# Fitting a minibinder to a lysine-rich site

An exposed leucine sits among lysines on a helix of the target, a pyridoxamine 5'-phosphate oxidase N-terminal domain-containing protein from Bacteroidota. A 71-residue minibinder with three helices covers this spot. Nothing here has been tested in the laboratory; all structures and binding effects are model predictions.

Target sequence: MLDQYFDELKKELSLGINKKGHPFRYVTLGTVDADGIPQLRTVVLRQVQDDLSLRIYTDSRSSKIAQLLQNPTASLLFYHPKKLLQVKVTATASIITDPTELAKYYTGVQPNSKKDYTTAQPPGATLSNPDEVSYLEATHFFTIIAFAPTQIEYLQLKRPNHIRASFTKTNDEWEGRFINP

Starting binder: GYTEEDVDYMWEILLDILLELQRLDKEVYREYWEYLSSQDKDSWSDDEEFEFLYSYSKIVYDELEEVKKNQ

Co-folded model of the target and the binder:
């Protein structure tokens, strides 16, 4: 039944943020730049909400922020290599700007990781060598991207037949259907 | 000590209980989910992870049974 596959994808996403070493911790985020070029990078899954909204942390100066401000359409691709399970989330992104909310989650970031949000130069800036990386003491560029899912695709490679299902969000409810693998 | 497979089994148990709790009472579910999410789990050994999951599963299961009584 479709409910079991939806339940499974929810559990795997939950394990991505809760279980040490779970492969859904690292997700490929797809965005579209101003020239219409698809852009990909790995991001870290940080939160999974009741409604399956997903959150990641990033530097507000990063190119993914500029791209999502111009075009909020995003894809997130999860892969579990042992289960041969792929989950693709199509979503609309929003940037969290509320300082109280940002401070709440920044406080929980591991101290060594906080430096990732404090570099003097933005992500992608040219350096002569890696030793030129420098860090600000009183300033950070921590921000959160929230992804509101509109469609989730489940694909598991197995015998006798692969399982592929599409789930579409309508009126705060998910409707599923099997589709050809 | 406990193995990775023992830990995987306990995760399945806890998440099945949480999923059922979510279906019955989203507000109660949210409290238990937030506590789980707040733990610094990446620092744990397999034994520490197992012991937490075992203990916490019992706590959440007791709550699930209370919620069922009030349905």
């Amino acid at each position: 039944m479709l409910d079991q596959y939806f339940d499974e994808l929810k559990k795997e996403l939950s394990l991505g943020i809760n279980k040490k070493g779970h492969p859904f911790r690292y997700v490929t985020l797809g965005t579209v730049d101003a020239d219409g070029i698809p852009q990909l990078r790995t991001v870290v899954l940080r939160q999974v909400q009741d409604d399956l909204s997903l959150r990641i942390y990033t530097d507000s100066r990063s190119s993914k922020i500029a791209q999502l401000l111009q075009n909020p359409t995003a894809s997130l691709l999860f892969y579990h290599p042992k289960k041969l399970l792929q989950v693709k989330v199509t979503a609309t992104a929003s940037i969290i700007t509320d300082p109280t909310e940002l401070a709440k989650y920044y406080t929980g970031v591991q101290p060594n990781s906080k430096k990732d949000y404090t570099t003097a130069q933005p992500p992608g800036a040219t350096l002569s060598n890696p030793d030129e990386v420098s860090y600000l003491e009183a300033t950070h560029f921590f921000t959160i991207i929230a992804f509101a899912p509109t469609q989730i695709e489940y694909l598991q490679l197995k015998r006798p037949n692969h399982i592929r299902a599409s789930f579409t969000k309508t009126n705060d409810e998910w409707e599923g259907r099997f589709i050809n693998p | 000590g406990y193995t990775e497979e023992d830990v995987d089994y306990m995760w399945e148990i806890l998440l099945d209980i949480l999923l059922e709790l979510q279906r019955l009472d989203k507000e109660v579910y949210r409290e238990y989910w937030e506590y789980l999410s707040s733990q610094d789990k990446d620092s744990w050994s397999d034994d520490e992870e197992f012991e937490f999951l075992y203990s916490y599963s019992k706590i959440v299961y007791d709550e699930l049974e209370e919620v069922k009584k009030n349905q």

The binder's first helix lays Trp11 and Leu15 against that leucine, target Leu15, while its acidic side chains pair with target Lys11 and Lys19. The second helix and following loop reach target Ser14, Ile17, Asn18, Lys20, Arg25 and Asp50. Every mutation is in the binder, and each variant is built from and compared with the best design so far.

## Variant 1

What follows from phenylalanine in place of Arg30 and glutamine in place of Lys41?

Result: The variant is a poorer predicted binder and is dropped. Arg30, on the second helix, originally forms a salt bridge with target Asp50, and loop residue Lys41 hydrogen-bonds to target Asn18. The variant cannot be placed reliably, so its contacts are unknown, and neither mutation can be blamed alone.

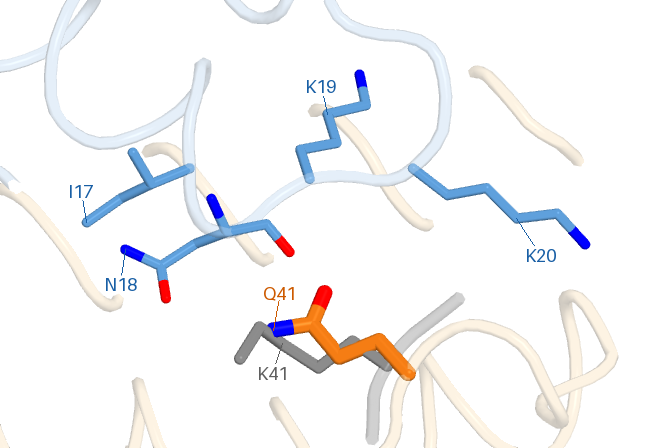
Glutamine (orange) in place of Lys41 (gray), overlaid on the earlier pose, with target Ile17, Asn18, Lys19 and Lys20 (blue). Here and below, any dashes link polar atoms that lie close in one sampled model; some don't hold up in repeat predictions, and the text doesn't count them.

## Variant 2

How does the design fare with tyrosine in place of Trp33 and asparagine in place of Ser37?

Result: It is a better predicted binder, and both second-helix mutations are kept. Trp33 rests against target Ser14 and Ile17, whereas tyrosine hydrogen-bonds to Ser14 and the backbone of target Val48. Ser37 only grazes the target, but the longer asparagine hydrogen-bonds to its Asn18. Matching these polar groups plausibly helps, though the credit cannot be divided.

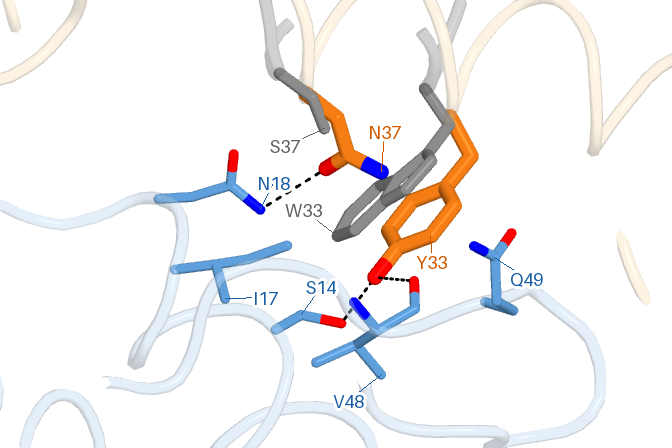
Tyrosine in place of Trp33 and asparagine in place of Ser37, with target Ser14, Ile17, Asn18 and Val48.

## Variant 3

What about serine in place of Asn37 and arginine in place of Glu49?

Result: This pair gives a poorer predicted binder and is discarded. Serine gives up the hydrogen bond to target Asn18, and arginine, on the third helix, brings positive charge close to target Lys20. Either could hurt. Nearby bonds also rearrange, with binder Tyr33 trading target Val48 for Asn18.

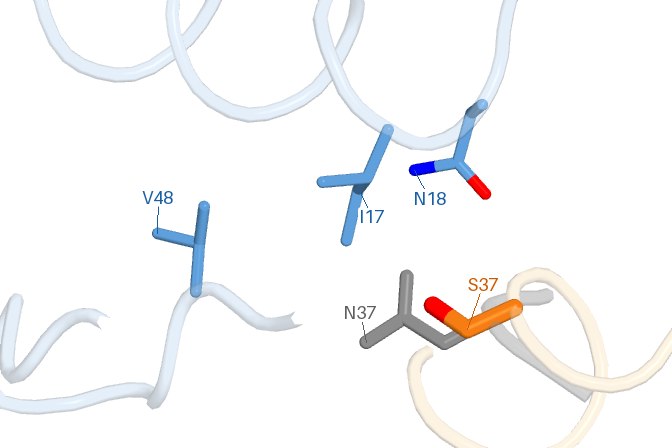
Serine in place of Asn37, with target Ile17, Asn18 and Val48.

## Variant 4

What does glutamate in place of Asp42 do?

Result: The variant is an equally good predicted binder, or nearly so, and Asp42 stays. Either acid forms a salt bridge from the loop to target Arg25, so the extra length appears to add little.

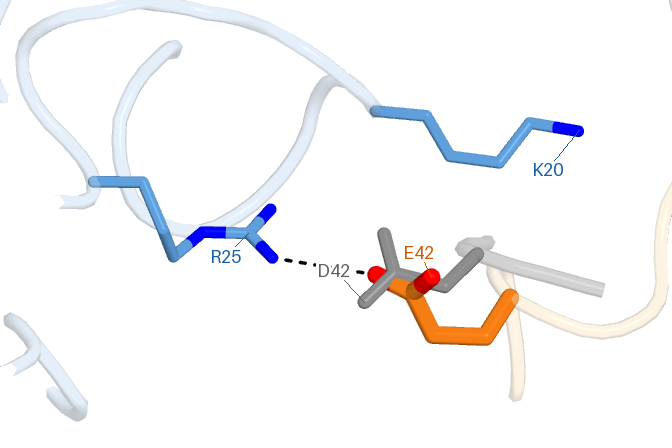
Glutamate in place of Asp42, with target Lys20 and Arg25.

## Variant 5

What happens with phenylalanine in place of both Trp11 and Lys41?

Result: A far poorer predicted binder emerges and is set aside. Trp11 spreads across target Leu15, Asn18 and Lys19, while Lys41 hydrogen-bonds to that same asparagine. Phenylalanine is smaller than tryptophan and lacks lysine's hydrogen-bond donor. Either difference may matter, but the model finds no dependable arrangement for this complex.

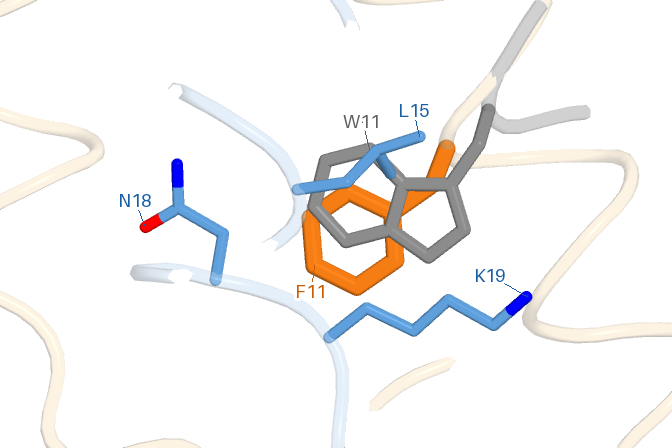
Phenylalanine in place of Trp11, with target Leu15, Asn18 and Lys19.

## Variant 6

How does lysine in place of Asp62 affect the design?

Result: It makes a better predicted binder and is carried forward. Neither residue at this third-helix position keeps contact with the target, so the contacts do not explain the gain.

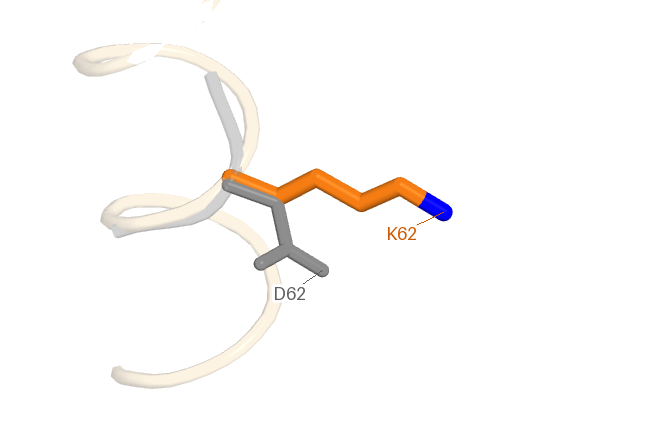
Lysine in place of Asp62, with no target residue near enough to draw.

## Variant 7

What comes of phenylalanine in place of Leu19?

Result: The variant is a poorer predicted binder, so leucine remains. From the first helix, Leu19 lies against target Asp7, Lys10 and Lys11. The ring keeps the lysines but loses Asp7, and binder Tyr33 loses its bond to target Val48. The added bulk may shift how the helices sit.

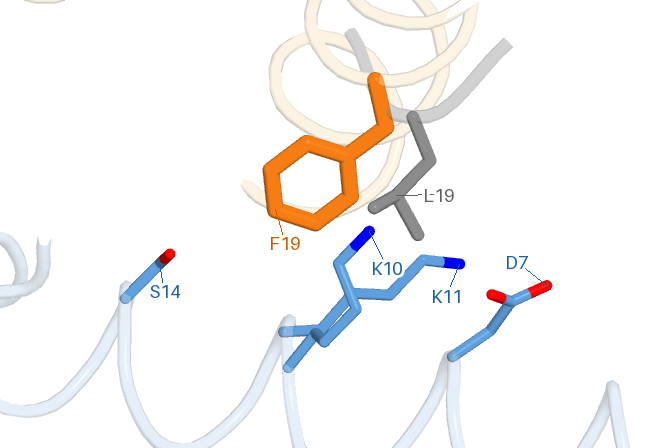
Phenylalanine in place of Leu19, with target Asp7, Lys10, Lys11 and Ser14.

## Variant 8

What is the effect of leucine in place of Trp44?

Result: This is a better predicted binder and becomes the best design so far. Both loop residues make a backbone hydrogen bond with target Lys20, which needs no large ring. That unchanged contact leaves the improvement unexplained.

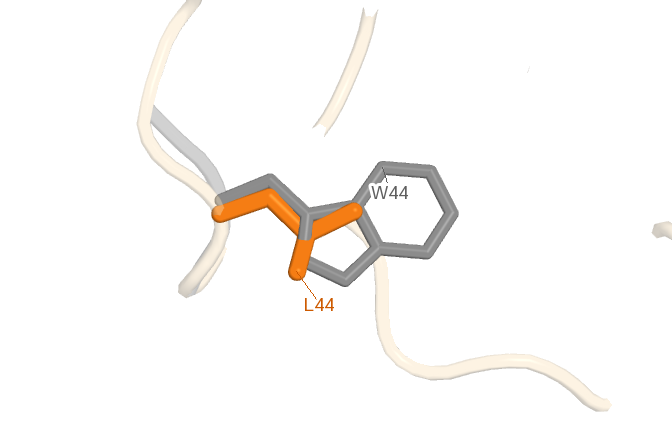
Leucine in place of Trp44, with no target residue within drawing range.

## Variant 9

How does isoleucine in place of Glu65 compare?

Result: As a predicted binder it is about level, and the mutation is not kept. Charged or hydrophobic, this third-helix position has no lasting contact with the target.

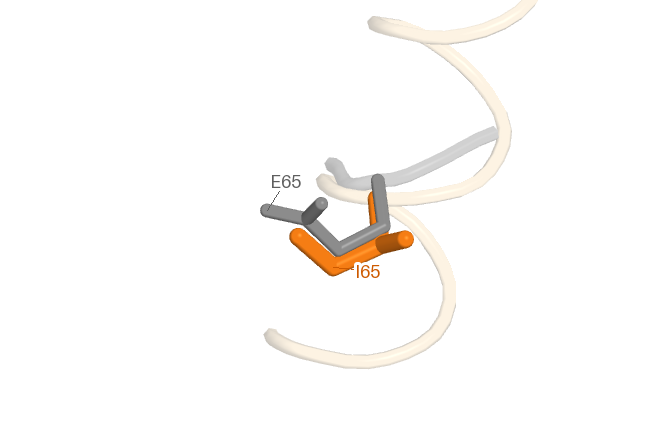
Isoleucine in place of Glu65, with no target residue close enough to show.

## Variant 10

With Leu44 now in the binder, what does phenylalanine in place of Leu19 do?

Result: Again it yields a poorer predicted binder and is dropped. Leucine touches target Asp7 and Lys11, whereas phenylalanine touches Lys10 and Lys11. Binder Asp42 also loses its backbone hydrogen bond with target Lys20. The repeat suggests that leucine's shape suits this spot better.

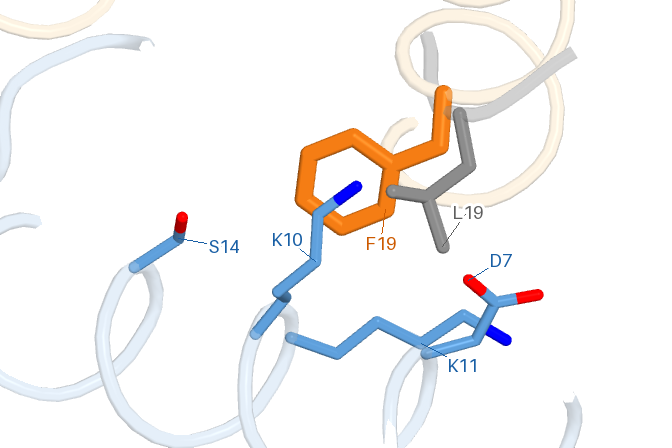
Phenylalanine in place of Leu19, beside target Asp7, Lys10, Lys11 and Ser14.

## Variant 11

What follows from proline in place of Asp16?

Result: The variant is a far poorer predicted binder and is rejected. Asp16 forms a salt bridge with target Lys11; with proline, the binder's placement becomes uncertain. Proline removes both the charge and a backbone hydrogen-bond donor within the first helix, so lost attraction and helix distortion are both plausible causes.

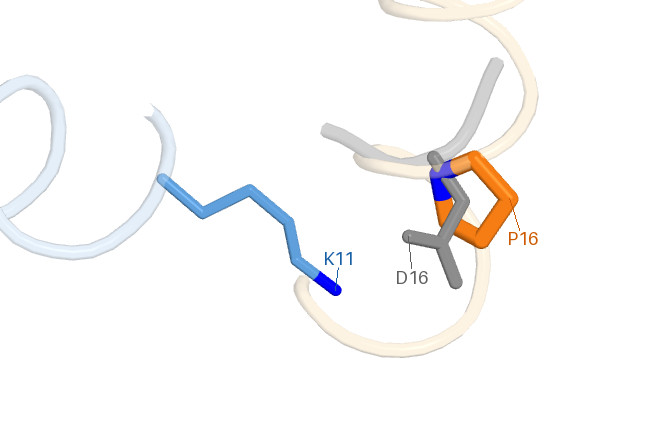
Proline in place of Asp16, overlaid on the earlier pose, with target Lys11.

## Variant 12

What about histidine in place of Tyr29 and glycine in place of Asp42?

Result: Together they make a far poorer predicted binder, and neither is kept. Tyr29, on the second helix, leans on target Asp50, while Asp42 engages target Lys20 and Arg25. Histidine offers less surface and glycine may loosen the loop, but the modelled complex is too uncertain to show new contacts.

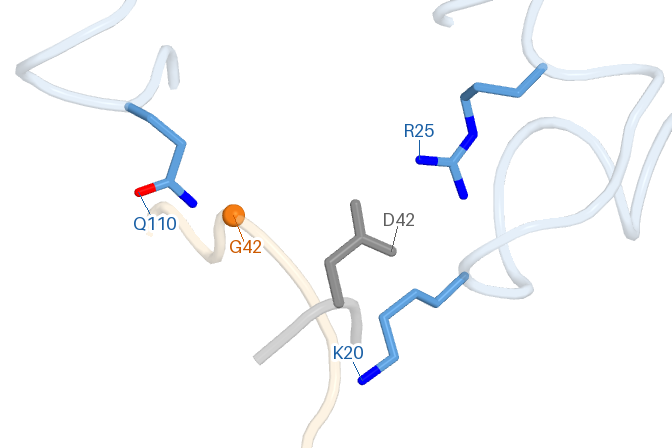
Glycine in place of Asp42, overlaid on the earlier pose, with target Lys20, Arg25 and Gln110.

## Variant 13

How does the design fare with isoleucine in place of the binder's Leu15?

Result: It is a far poorer predicted binder, so leucine stays. Both isomers touch target Lys11 and Leu15, although binder Asp42 loses its backbone bond with target Lys20. The contacts hardly explain so large a drop. Isoleucine branches nearer the backbone, which may fit less comfortably between the facing helices.

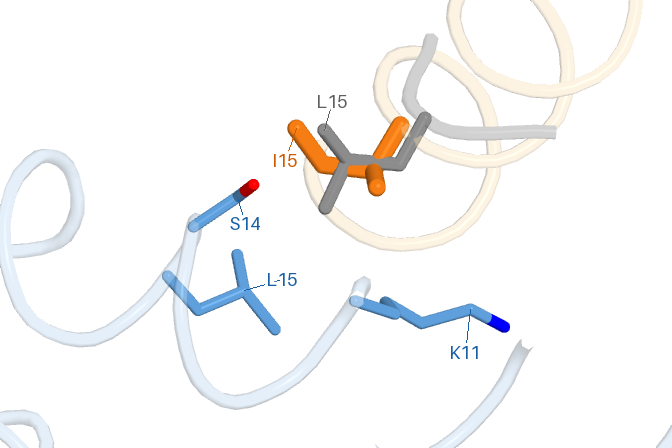
Isoleucine in place of binder Leu15, with target Lys11, Ser14 and Leu15.

## Variant 14

What happens with serine in place of Asp42?

Result: The variant is a comparable predicted binder, and Asp42 is retained. Serine keeps the backbone hydrogen bond with target Lys20 but loses the salt bridge to target Arg25. That bridge therefore seems dispensable, and its loss alone is unlikely to explain variant 12.

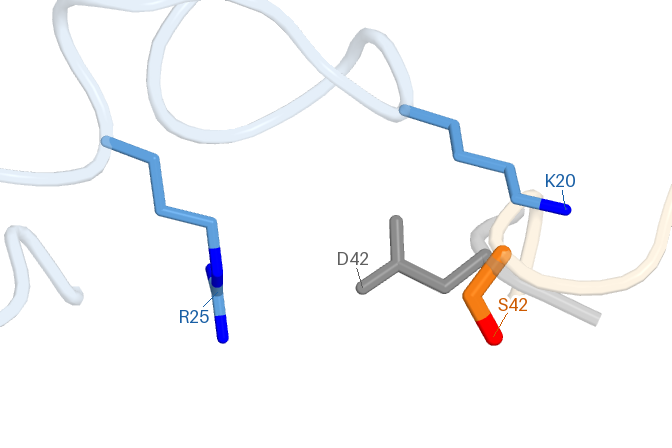
Serine in place of Asp42, with target Lys20 and Arg25.

## Variant 15

What is the effect of lysine in place of Glu49?

Result: This mutation produces a far poorer predicted binder and is discarded. Glu49 only brushes target Lys19, and lysine finds no stable partner. Binder Leu36 loses contact with target Asn18, and binder Asp42 its bond with target Lys20. Repulsion from the target's lysines is a reasonable inference that also fits the arginine in variant 3.

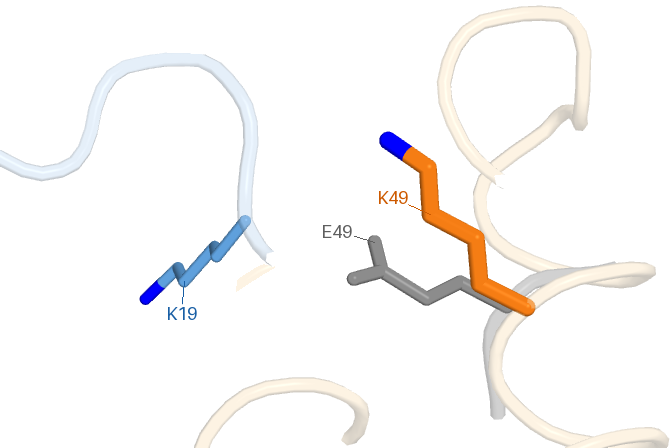
Lysine in place of Glu49, with target Lys19.

## Variant 16

What comes of arginine in place of Val7 and phenylalanine in place of Tyr33?

Result: The pair leaves a similar predicted binder and is not adopted. Position 7, on the first helix, has no persistent target contact either way. Phenylalanine rests against target Ser14 but lacks the hydroxyl that bonds to it and to target Val48, while binder Asn37 gains contact with target Ile17. Those bonds may be optional, unless the arginine offsets their loss.

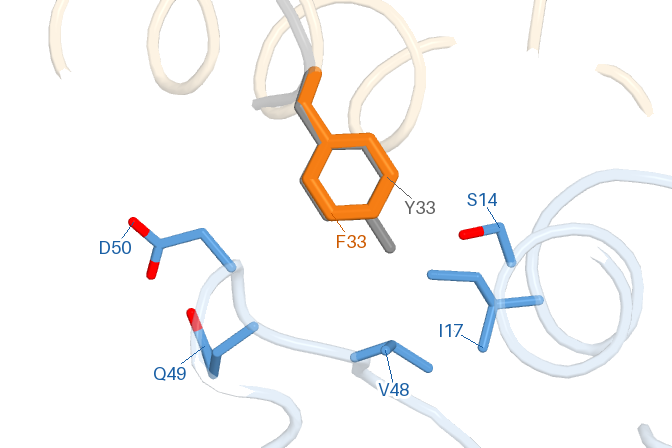
Phenylalanine in place of Tyr33, with target Ser14, Ile17, Val48, Gln49 and Asp50.

## What the target wants

The overall best is variant 8, a far better predicted binder than the start, with a confidently modelled interface. It carries tyrosine in place of Trp33, asparagine in place of Ser37, leucine in place of Trp44 and lysine in place of Asp62.

Final binder: GYTEEDVDYMWEILLDILLELQRLDKEVYREYYEYLNSQDKDSLSDDEEFEFLYSYSKIVYKELEEVKKNQ

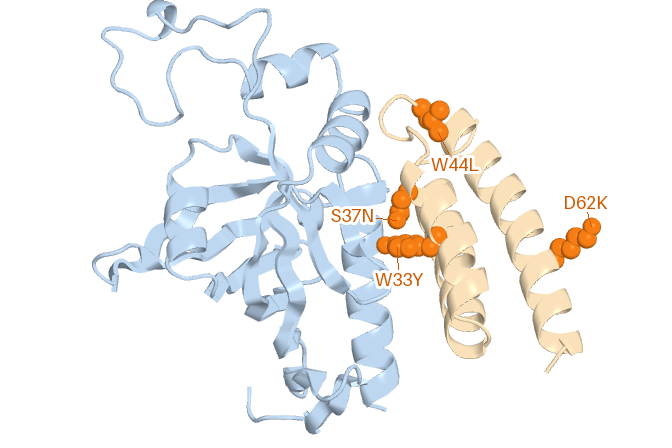
The whole final complex, with the target pale blue, the binder pale orange and side chains that differ from the start as orange spheres.

The predictions favor a first helix with a hydrophobic stripe of Trp11, Leu15 and Leu19, bordered by Asp8, Glu12 and Asp16 to meet target Lys19 and Lys11. Binder Arg23 and Arg30 pair with target Asp7 and Asp50, though neither is tested alone. On the second helix, the favored combination is an aromatic residue at 33, tyrosine or perhaps phenylalanine, beside target Ser14, with Asn37 reaching target Asn18.

In the binder's loop, Lys41 also meets target Asn18, position 42 accepts aspartate, glutamate or serine, and leucine is preferred to tryptophan at 44. Lys62 is favored without any evident contact. The predictions argue against isoleucine at binder position 15, proline at 16, phenylalanine at 19 and positive charge at 49, near the target's lysines.